The target is an EthD domain-containing protein from Alphaproteobacteria.

Target sequence: MIKMSFAVYRRPDLTQEQFLDHWFNIHAPIAKKYAKALRIRRYVQLHGGDYEAARQMTQSRGCQPPHDGVVEIWWDSEEDRLAGAASPEGQEGGRLLQADELNFCDMSRSSVMFGVERVIIDELDG

Starting nanobody (VHH), numbered sequentially along the chain: QVQLVESGGGVVQAGGSLRLSCAASGSISNANLLAWYRQAPGNVRRLVAAIAVLTNSANYEDSVRGRFTISRDNAENTVSLQMNSLKPEDTAIYYCNVLRVDKRRREVYESWGQGTQVTVSS

The predicted pose of the binder on its target:
């Protein structure tokens, strides 16, 4: 599997509540509509909060300001990701999602990466 | 339901300009995205330009970036596409689209116009 992790900053004129509301209630339904065409196997939003620990760790370690959320997306392979992105419906979905990001994200501060997970500890029991 | 009517299509020489307009029968203030699509003969309909309603910011297909401009006028309930430096490969039926997400149902709703023909002769 390959995973995308996209760390997102909100538009500076939005409150955190406005950002999370749009992301979960507007943007996510668009992503869900195109998920099959894009061959997405898992889509998760990590919603940021006003955690004192984030401010303290940022300051103590000299990090960049905390981002407001992370979207994480999984595909079976890079080949599947590319095939989905190249399909006519996948191209439509990708451009609509990119356009809607203009409604709530500060992309100039945001950062995307792709990678493969290496599980070190897993003690989450169902 | 929002009804959409496109206008401004026609025949133009390569290098020329056209301005497409899309009139909405109802308010587009609750839309999330306004868009123009096009469909060339024998091809699927593809997104050309979209505008994010909250920020009025636009995104473009690579082949039209720098030549086409999407804009909207909330007072007149219209979305427009200014097309400059037209090429024969821009020949297509152009469709207006309004995309709205119902927050309660978490469902995407789209409204489409009937389309307007643009033909670019060489």
């Amino acid at each position: 599997m390959i995973k995308m992790s996209f760390a997102v900053y909100r538009r500076p004129d939005l409150t955190q509540e406005q950002f999370l509301d749009h992301w979960f209630n507007i943007h996510a339904p668009i992503a869900k509509k195109y998920a099959k065409a894009l061959r997405i196997r898992r889509y998760v939003q990590l919603h940021g909060g006003d955690y004192e620990a984030a401010r303290q760790m940022t300051q103590s370690r000299g990090c960049q300001p905390p981002h407001d959320g992370v979207v994480e997306i999984w595909w079976d392979s890079e080949e599947d990701r590319l095939a989905g992105a190249a399909s006519p419906e996948g191209q439509e979905g990708g451009r609509l999602l990119q356009a809607d990001e203009l409604n709530f994200c500060d992309m100039s501060r945001s950062s995307v990466m792709f990678g493969v997970e290496r599980v070190i500890i897993d003690e989450l029991d169902g | 339901q929002v009804q959409l009517v496109e206008s401004g299509g026609g025949v133009v020489q390569a290098g020329g300009s056209l301005r497409l307009s899309c009139a909405a029968s109802g308010s587009i203030s609750n839309a999330n995205l306004l868009a123009w699509y096009r469909q060339a003969p024998g091809n699927v309909r593809r997104l050309v330009a979209a505008i994010a309603v909250l920020t009025n910011s636009a995104n473009y297909e690579d082949s039209v970036r720098g030549r086409f401009t999407i804009s909207r006028d909330n007072a007149e309930n219209t979305v427009s596409l200014q097309m400059n430096s037209l090429k024969p490969e821009d020949t297509a039926i152009y469709y207006c689209n309004v995309l709205r997400v119902d927050k309660r149902r978490r469902e995407v709703y789209e409204s489409w116009g009937q389309g307007t023909q643009v033909t670019v002769s060489s």

All structures and outcomes here are computed, not measured, and come from judging the interface in predicted complexes.

The first candidate carries Val108→Asp in the binder's CDR3, and its predicted binding is greatly weakened relative to the starting design. Valine rests against the target's Pro29, Ile30 and Lys33, whereas with aspartate the nanobody cannot be placed reliably. A likely reason is that a carboxylate sheds water at great cost beside proline and isoleucine, even with a lysine nearby. The starting design remains the parent sequence, the best so far and the one on which the next candidate is built.

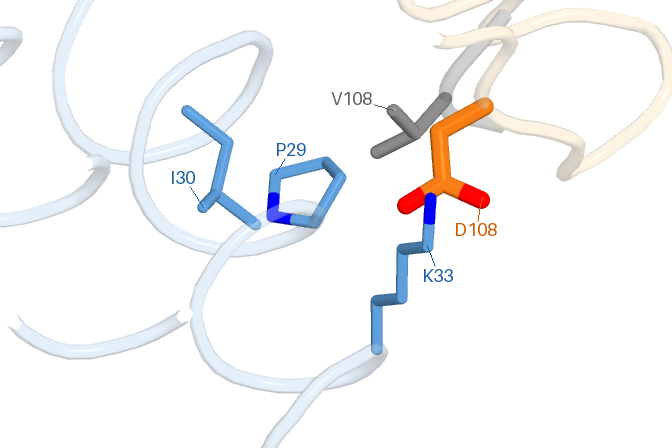
Val108→Asp beside the target's Pro29, Ile30 and Lys33, with the old side chain in gray, the new one in orange and target residues in blue. Each close-up shows one of several predicted models, with close polar atoms joined by dashes; the text goes by what most predictions agree on, which may be fewer bonds.

Swapped into the parent sequence, Lys103→Ser in CDR3 boosts predicted binding. Lysine forms a salt bridge with the target's Asp21 and lies against Asn25 and Ile26, while serine keeps only the contact with Asn25. The nanobody shifts: its Tyr37 leaves target Glu92 to hydrogen-bond with Arg95, its Thr55 reaches target Asp13, and its Leu33 loses target Leu96 and Asp100. The shorter side chain may permit a seating worth more than an exposed salt bridge. Ser103 is carried forward.

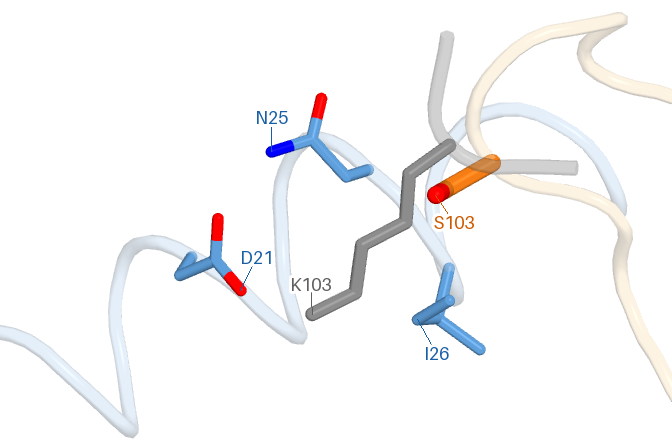
Lys103→Ser with the target's Asp21, Asn25 and Ile26.

The next substitution is Ser57→Leu in CDR2, and the expected outcome is a steep decline in binding. Serine hydrogen-bonds to Arg11 in a target loop. Leucine touches Arg11 and Asp13 but offers these charged residues no polar partner, which may explain the cost. The binder's Thr55 also loses its hold on that loop, and its Asn32 loses a backbone hydrogen bond to target Asn103.

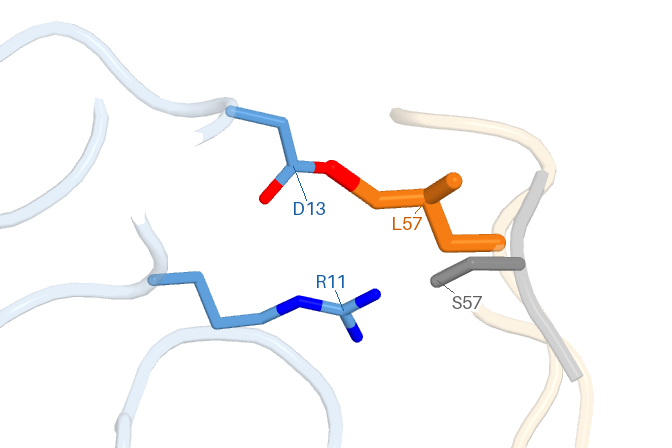
Ser57→Leu with the target's Arg11 and Asp13.

With Ser57→Leu and Val108→Ile together, modelled binding is far weaker than in the parent sequence. The pose shifts, and Leu57 meets target Leu102 instead of bonding to Arg11. Ile108 still lies against the target's Pro29, Ile30 and Lys33 but lacks valine's backbone hydrogen bond to Lys33. Since Leu57 is costly alone, this pair says little about the isoleucine.

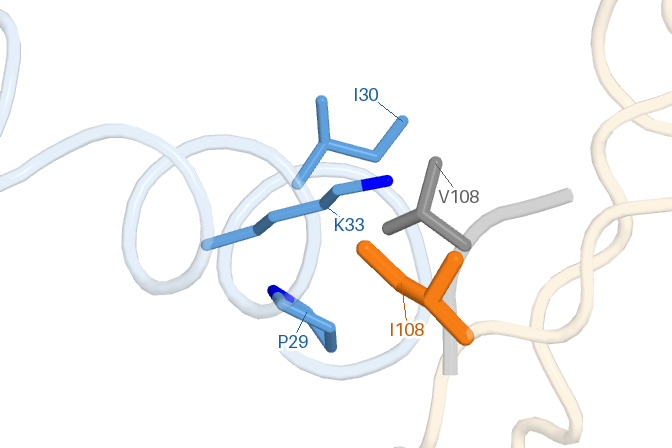
Val108→Ile against the target's Pro29, Ile30 and Lys33.

Introducing Leu33→Pro in CDR1 along with Ser103→Tyr severely impairs predicted binding. Proline keeps leucine's contact with target Ala99 and adds Leu102, while tyrosine sits on target Ile26 rather than Asn25. The nanobody moves, and its Asn32 comes off target Ile26. Proline may constrain the backbone unfavorably, or the ring may be too bulky, but these effects cannot be separated.

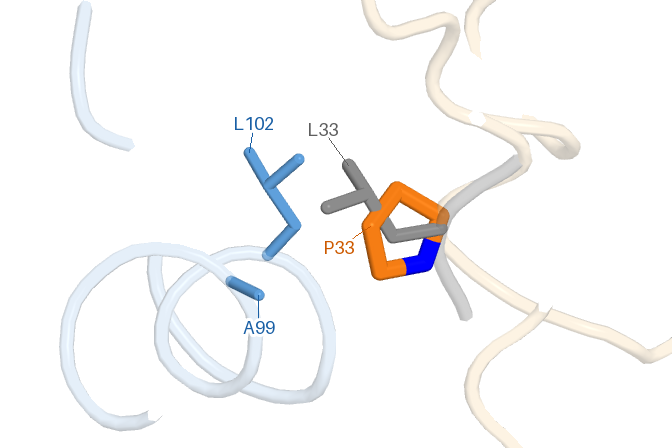
Leu33→Pro near the target's Ala99 and Leu102, with the old binder laid onto the new pose.

Val108→Ile is now made alone, and the computed result is a large drop in binding. Isoleucine keeps the target's Ile30 and Lys33 but loses Pro29 and the backbone hydrogen bond to Lys33. Nearby, binder Arg106 gives up its hydrogen bond to the backbone of target Phe24 and ends up close to the like-charged Lys32. One extra methylene group seems enough to unseat this stretch of CDR3, a reminder that conservative substitutions can be disruptive where the fit is close.

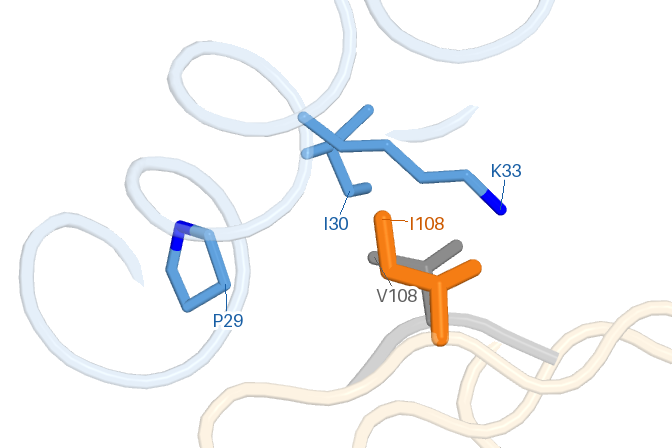
Val108→Ile beside the target's Pro29, Ile30 and Lys33.

For Ser57→Tyr combined with Val108→Ile, the prediction is much weaker binding than the parent sequence. Tyrosine forfeits the hydrogen bond to target Arg11 and finds no lasting partner. In a shifted pose, Ile108 leaves the target's Pro29 and Lys33 and lies among Ile26, Ile30 and Asp100. The isoleucine could account for the decline by itself, so the tyrosine's share is uncertain.

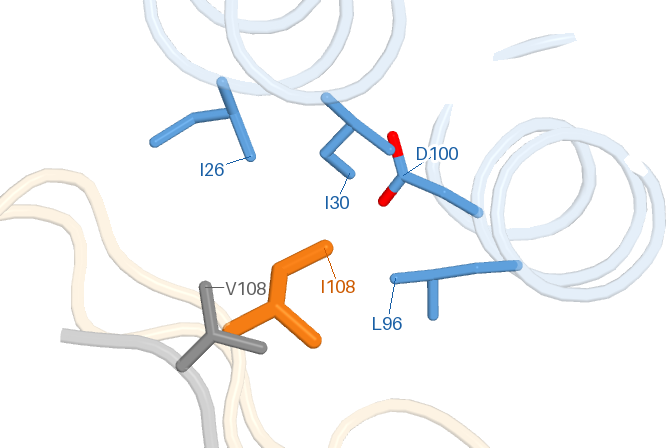
Val108→Ile among the target's Ile26, Ile30, Leu96 and Asp100, with the old binder laid onto the new pose.

Placed in the parent sequence, Leu33→Asp and the CDR3 substitution Glu110→Trp sharply reduce expected binding. Glu110 forms a salt bridge with target Arg95 and touches Leu96, though it sits near the like-charged Glu92. Tryptophan lies against Glu92 and Leu96, and the binder's Asp33 takes over the bridge to target Arg95. This looks like a fair exchange, but the nanobody adopts a different pose, so the local contacts probably tell only part of the story.

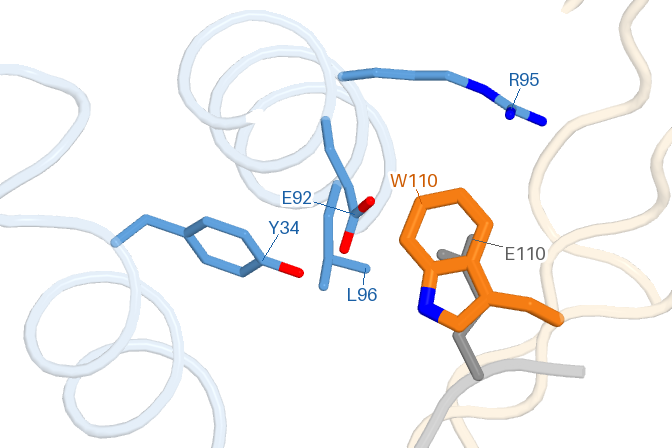
Glu110→Trp with the target's Tyr34, Glu92, Arg95 and Leu96.

The binder next receives Leu33→Ile, and predicted binding declines. Leucine touches target Ala99, whereas isoleucine meets Leu96 and Asp100 as the pose shifts. The binder's framework gains contacts with the target's Pro88, Gln91 and Glu92, but Tyr37 loses its hydrogen bond to target Arg95, and binder Asn32 its backbone bond to target Asn103. In this setting the new contacts apparently do not repay the lost ones.

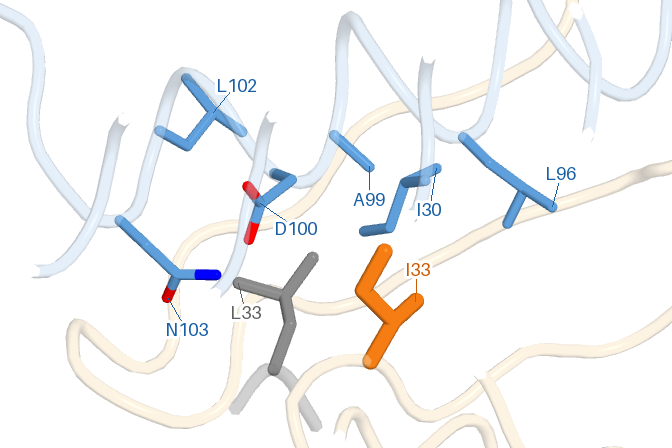
Leu33→Ile with target residues including Leu96, Ala99 and Asp100.

A candidate with Leu99→His and Arg106→Leu, both in CDR3, has weaker modelled binding than the parent sequence. Histidine keeps the contact with target Leu96 and adds Asp100. Leu106 stays on target Pro29 but cannot reproduce arginine's hydrogen bond to the Phe24 backbone, and binder Val108 slips off that proline. Those losses may outweigh new hydrogen bonds from CDR2 to the target's Arg11 and Asp13, though neither substitution is tested alone.

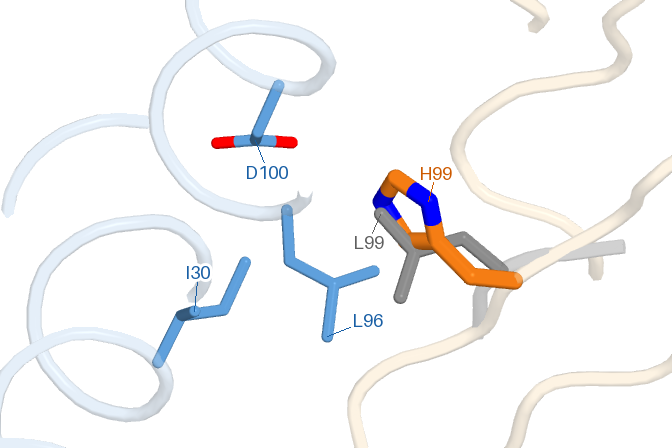
Leu99→His with the target's Ile30, Leu96 and Asp100.

Swapping in Ser57→Thr and Val108→Leu strongly impairs computed binding. Threonine retains a hydroxyl yet loses the bond to target Arg11 and only grazes Leu102. Leu108 touches the target's Ile30 and Lys33 without valine's Pro29 contact or backbone hydrogen bond, and in the shifted pose binder Tyr37 leaves target Arg95. The resemblance to Val108→Ile suggests a size limit at 108, although threonine may contribute.

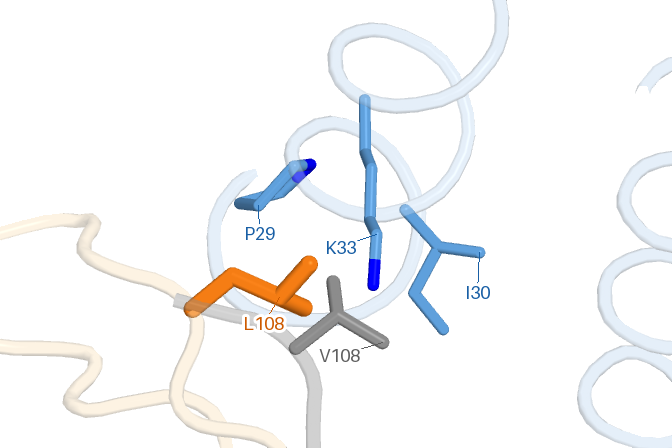
Val108→Leu beside the target's Pro29, Ile30 and Lys33.

The substitution Leu54→Arg is made in CDR2, and the predicted outcome is a large loss of binding. Leucine makes a nonpolar contact with target Leu14. Arginine instead lies against target Asn103 and forms a backbone hydrogen bond with it, while binder Asn32 loses its own bond to that residue. The binder's Thr55 and Ser103 also part from the target's Asp13 and Asn25, respectively, suggesting that the long, charged side chain is accommodated only by displacing the nanobody.

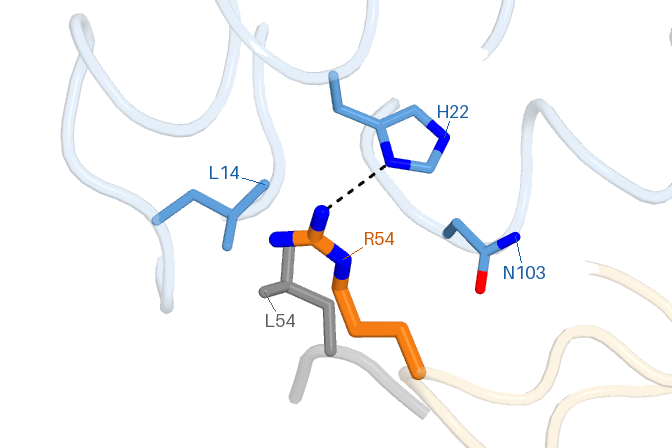
Leu54→Arg with the target's Leu14, His22 and Asn103.

With Val101→Tyr in CDR3, expected binding falls far below that of the parent sequence. Valine nestles against the target's Ile26, Pro29 and Ile30, and the tyrosine variant yields no trustworthy bound arrangement. This nonpolar helical patch probably has room here for a small branched side chain but not for a phenol ring.

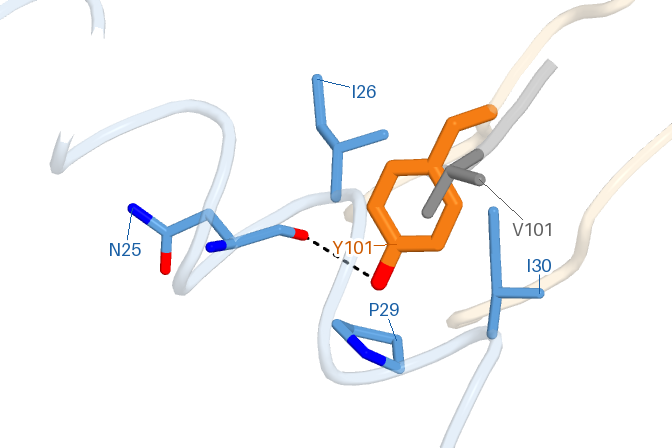
Val101→Tyr with the target's Asn25, Ile26, Pro29 and Ile30.

Introduced together, Arg106→Glu and Val108→Tyr greatly impair predicted binding. In the parent sequence both positions touch target Pro29, with hydrogen bonds from binder Arg106 to the target's Phe24 backbone and from binder Val108 to target Lys33. The new complex is too uncertain for its contacts to be read. Crowding at 108 would fit the earlier results, and the glutamate's effect is unknown.

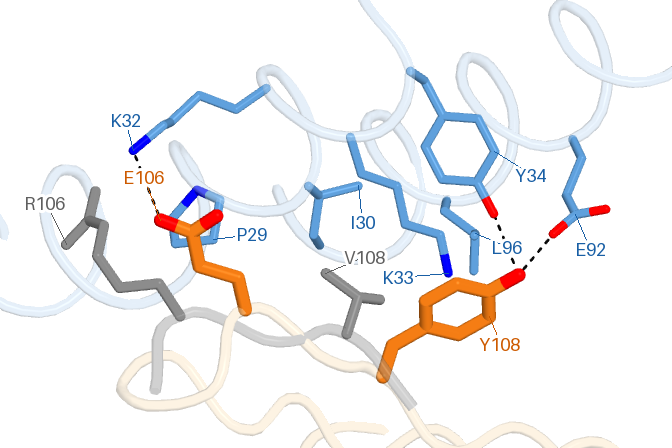
Val108→Tyr and Arg106→Glu with target residues including Pro29, Ile30, Lys32 and Lys33.

Ala52→Ile in CDR2 and Arg106→Trp are made together, and the computed outcome is an improvement in binding. Isoleucine keeps alanine's contact with target Asn103 and extends to His22. Tryptophan gives up the hydrogen bond to target Phe24 but spreads across Ala28, Pro29 and Lys32. As the pose shifts, binder Leu47 reaches target Ala99, binder Ser57 bonds to target Asp13, and binder Leu33 moves from target Ala99 to Ile26. Burying more nonpolar surface plausibly helps, though neither substitution can take sole credit. Both enter the parent sequence.

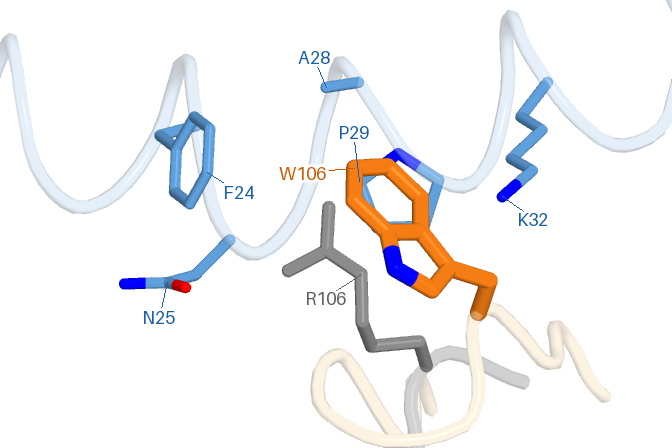
Arg106→Trp with the target's Phe24, Asn25, Ala28, Pro29 and Lys32.

For Leu33→Glu paired with Glu110→Leu, modelled binding is much weakened relative to the new parent sequence. Glu33 leaves target Ile26 and hydrogen-bonds to Asn103, but brings its negative charge near Asp100. Leu110 loses the salt bridge to target Arg95 and merely brushes the target's Lys33, Tyr34 and Leu96. Hydrogen bonds from the binder's Tyr37, Ser103 and Val108 also disappear. Charge repulsion and the missing bridge are both plausible causes.

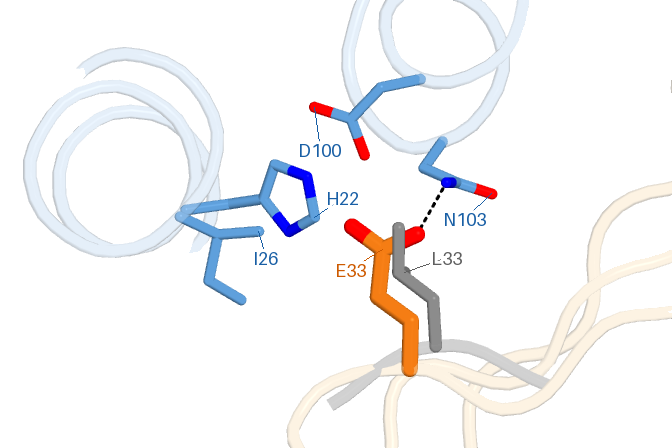
Leu33→Glu with the target's His22, Ile26, Asp100 and Asn103.

Swapped into this parent sequence, Leu33→Ile boosts predicted binding. Leucine lies against target Ile26, whereas isoleucine meets His22, which the binder's Ile52 also touches. The same substitution is unfavorable before Ile52 and Trp106 arrive, when it meets the target's Leu96 and Asp100 and shifts the nanobody. Its value therefore seems to depend on the surface that the pose presents to it. Ile33 is kept.

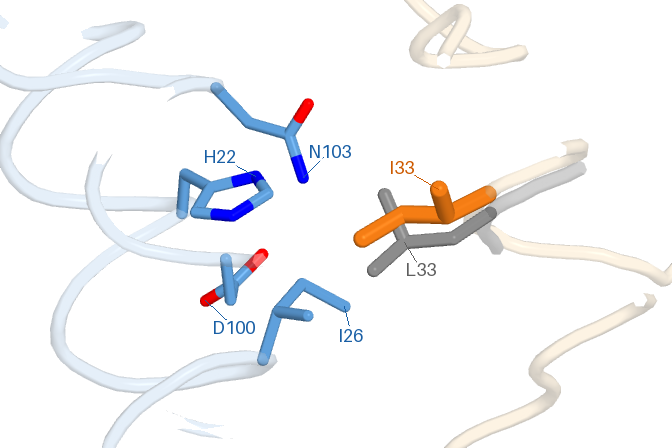
Leu33→Ile with the target's His22, Ile26, Asp100 and Asn103.

The best design overall combines Leu33→Ile, Ala52→Ile, Lys103→Ser and Arg106→Trp. It is predicted to bind far better than the starting nanobody, and its interface is modelled with confidence.

Final sequence: QVQLVESGGGVVQAGGSLRLSCAASGSISNANILAWYRQAPGNVRRLVAAIIVLTNSANYEDSVRGRFTISRDNAENTVSLQMNSLKPEDTAIYYCNVLRVDSRRWEVYESWGQGTQVTVSS

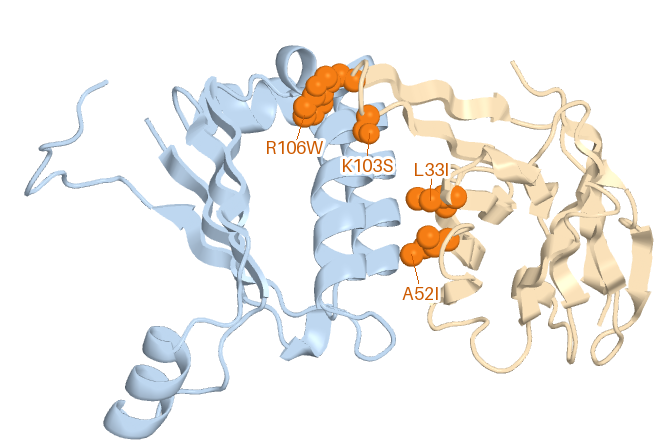
The whole final complex, with the target in pale blue, the binder in pale orange and the side chains that differ from the start as orange spheres.

The predictions favor a binder whose CDR3 closely fits the target's helical surface from Asn25 to Lys33. That means compact valines at binder positions 101 and 108 around target Pro29, and a small polar serine at 103 to hydrogen-bond with target Asn25. Added nonpolar bulk is favored as a pair, with tryptophan at binder position 106 over the target's Ala28, Pro29 and Lys32, and isoleucine at 52 against target His22. With that pair present, isoleucine is also preferred at binder position 33.

Polar contacts complete the favored interface. The binder's Ser57 offers a small hydroxyl to the target's Arg11 and Asp13, its Asn59 bonds to target Asn103, and its Tyr37 and Glu110 hold target Arg95 through a hydrogen bond and a salt bridge.

The clearest things to avoid in the binder, according to the predictions, are negative charge or even slightly more bulk at 108, a large ring at 101, leucine at 57 and arginine at 54. Proline or an acidic residue at 33 and a nonpolar replacement for Glu110 also look unfavorable, though they appear only in combinations. These preferences can depend on the pose, so a rejected substitution may deserve another look once the nanobody sits differently.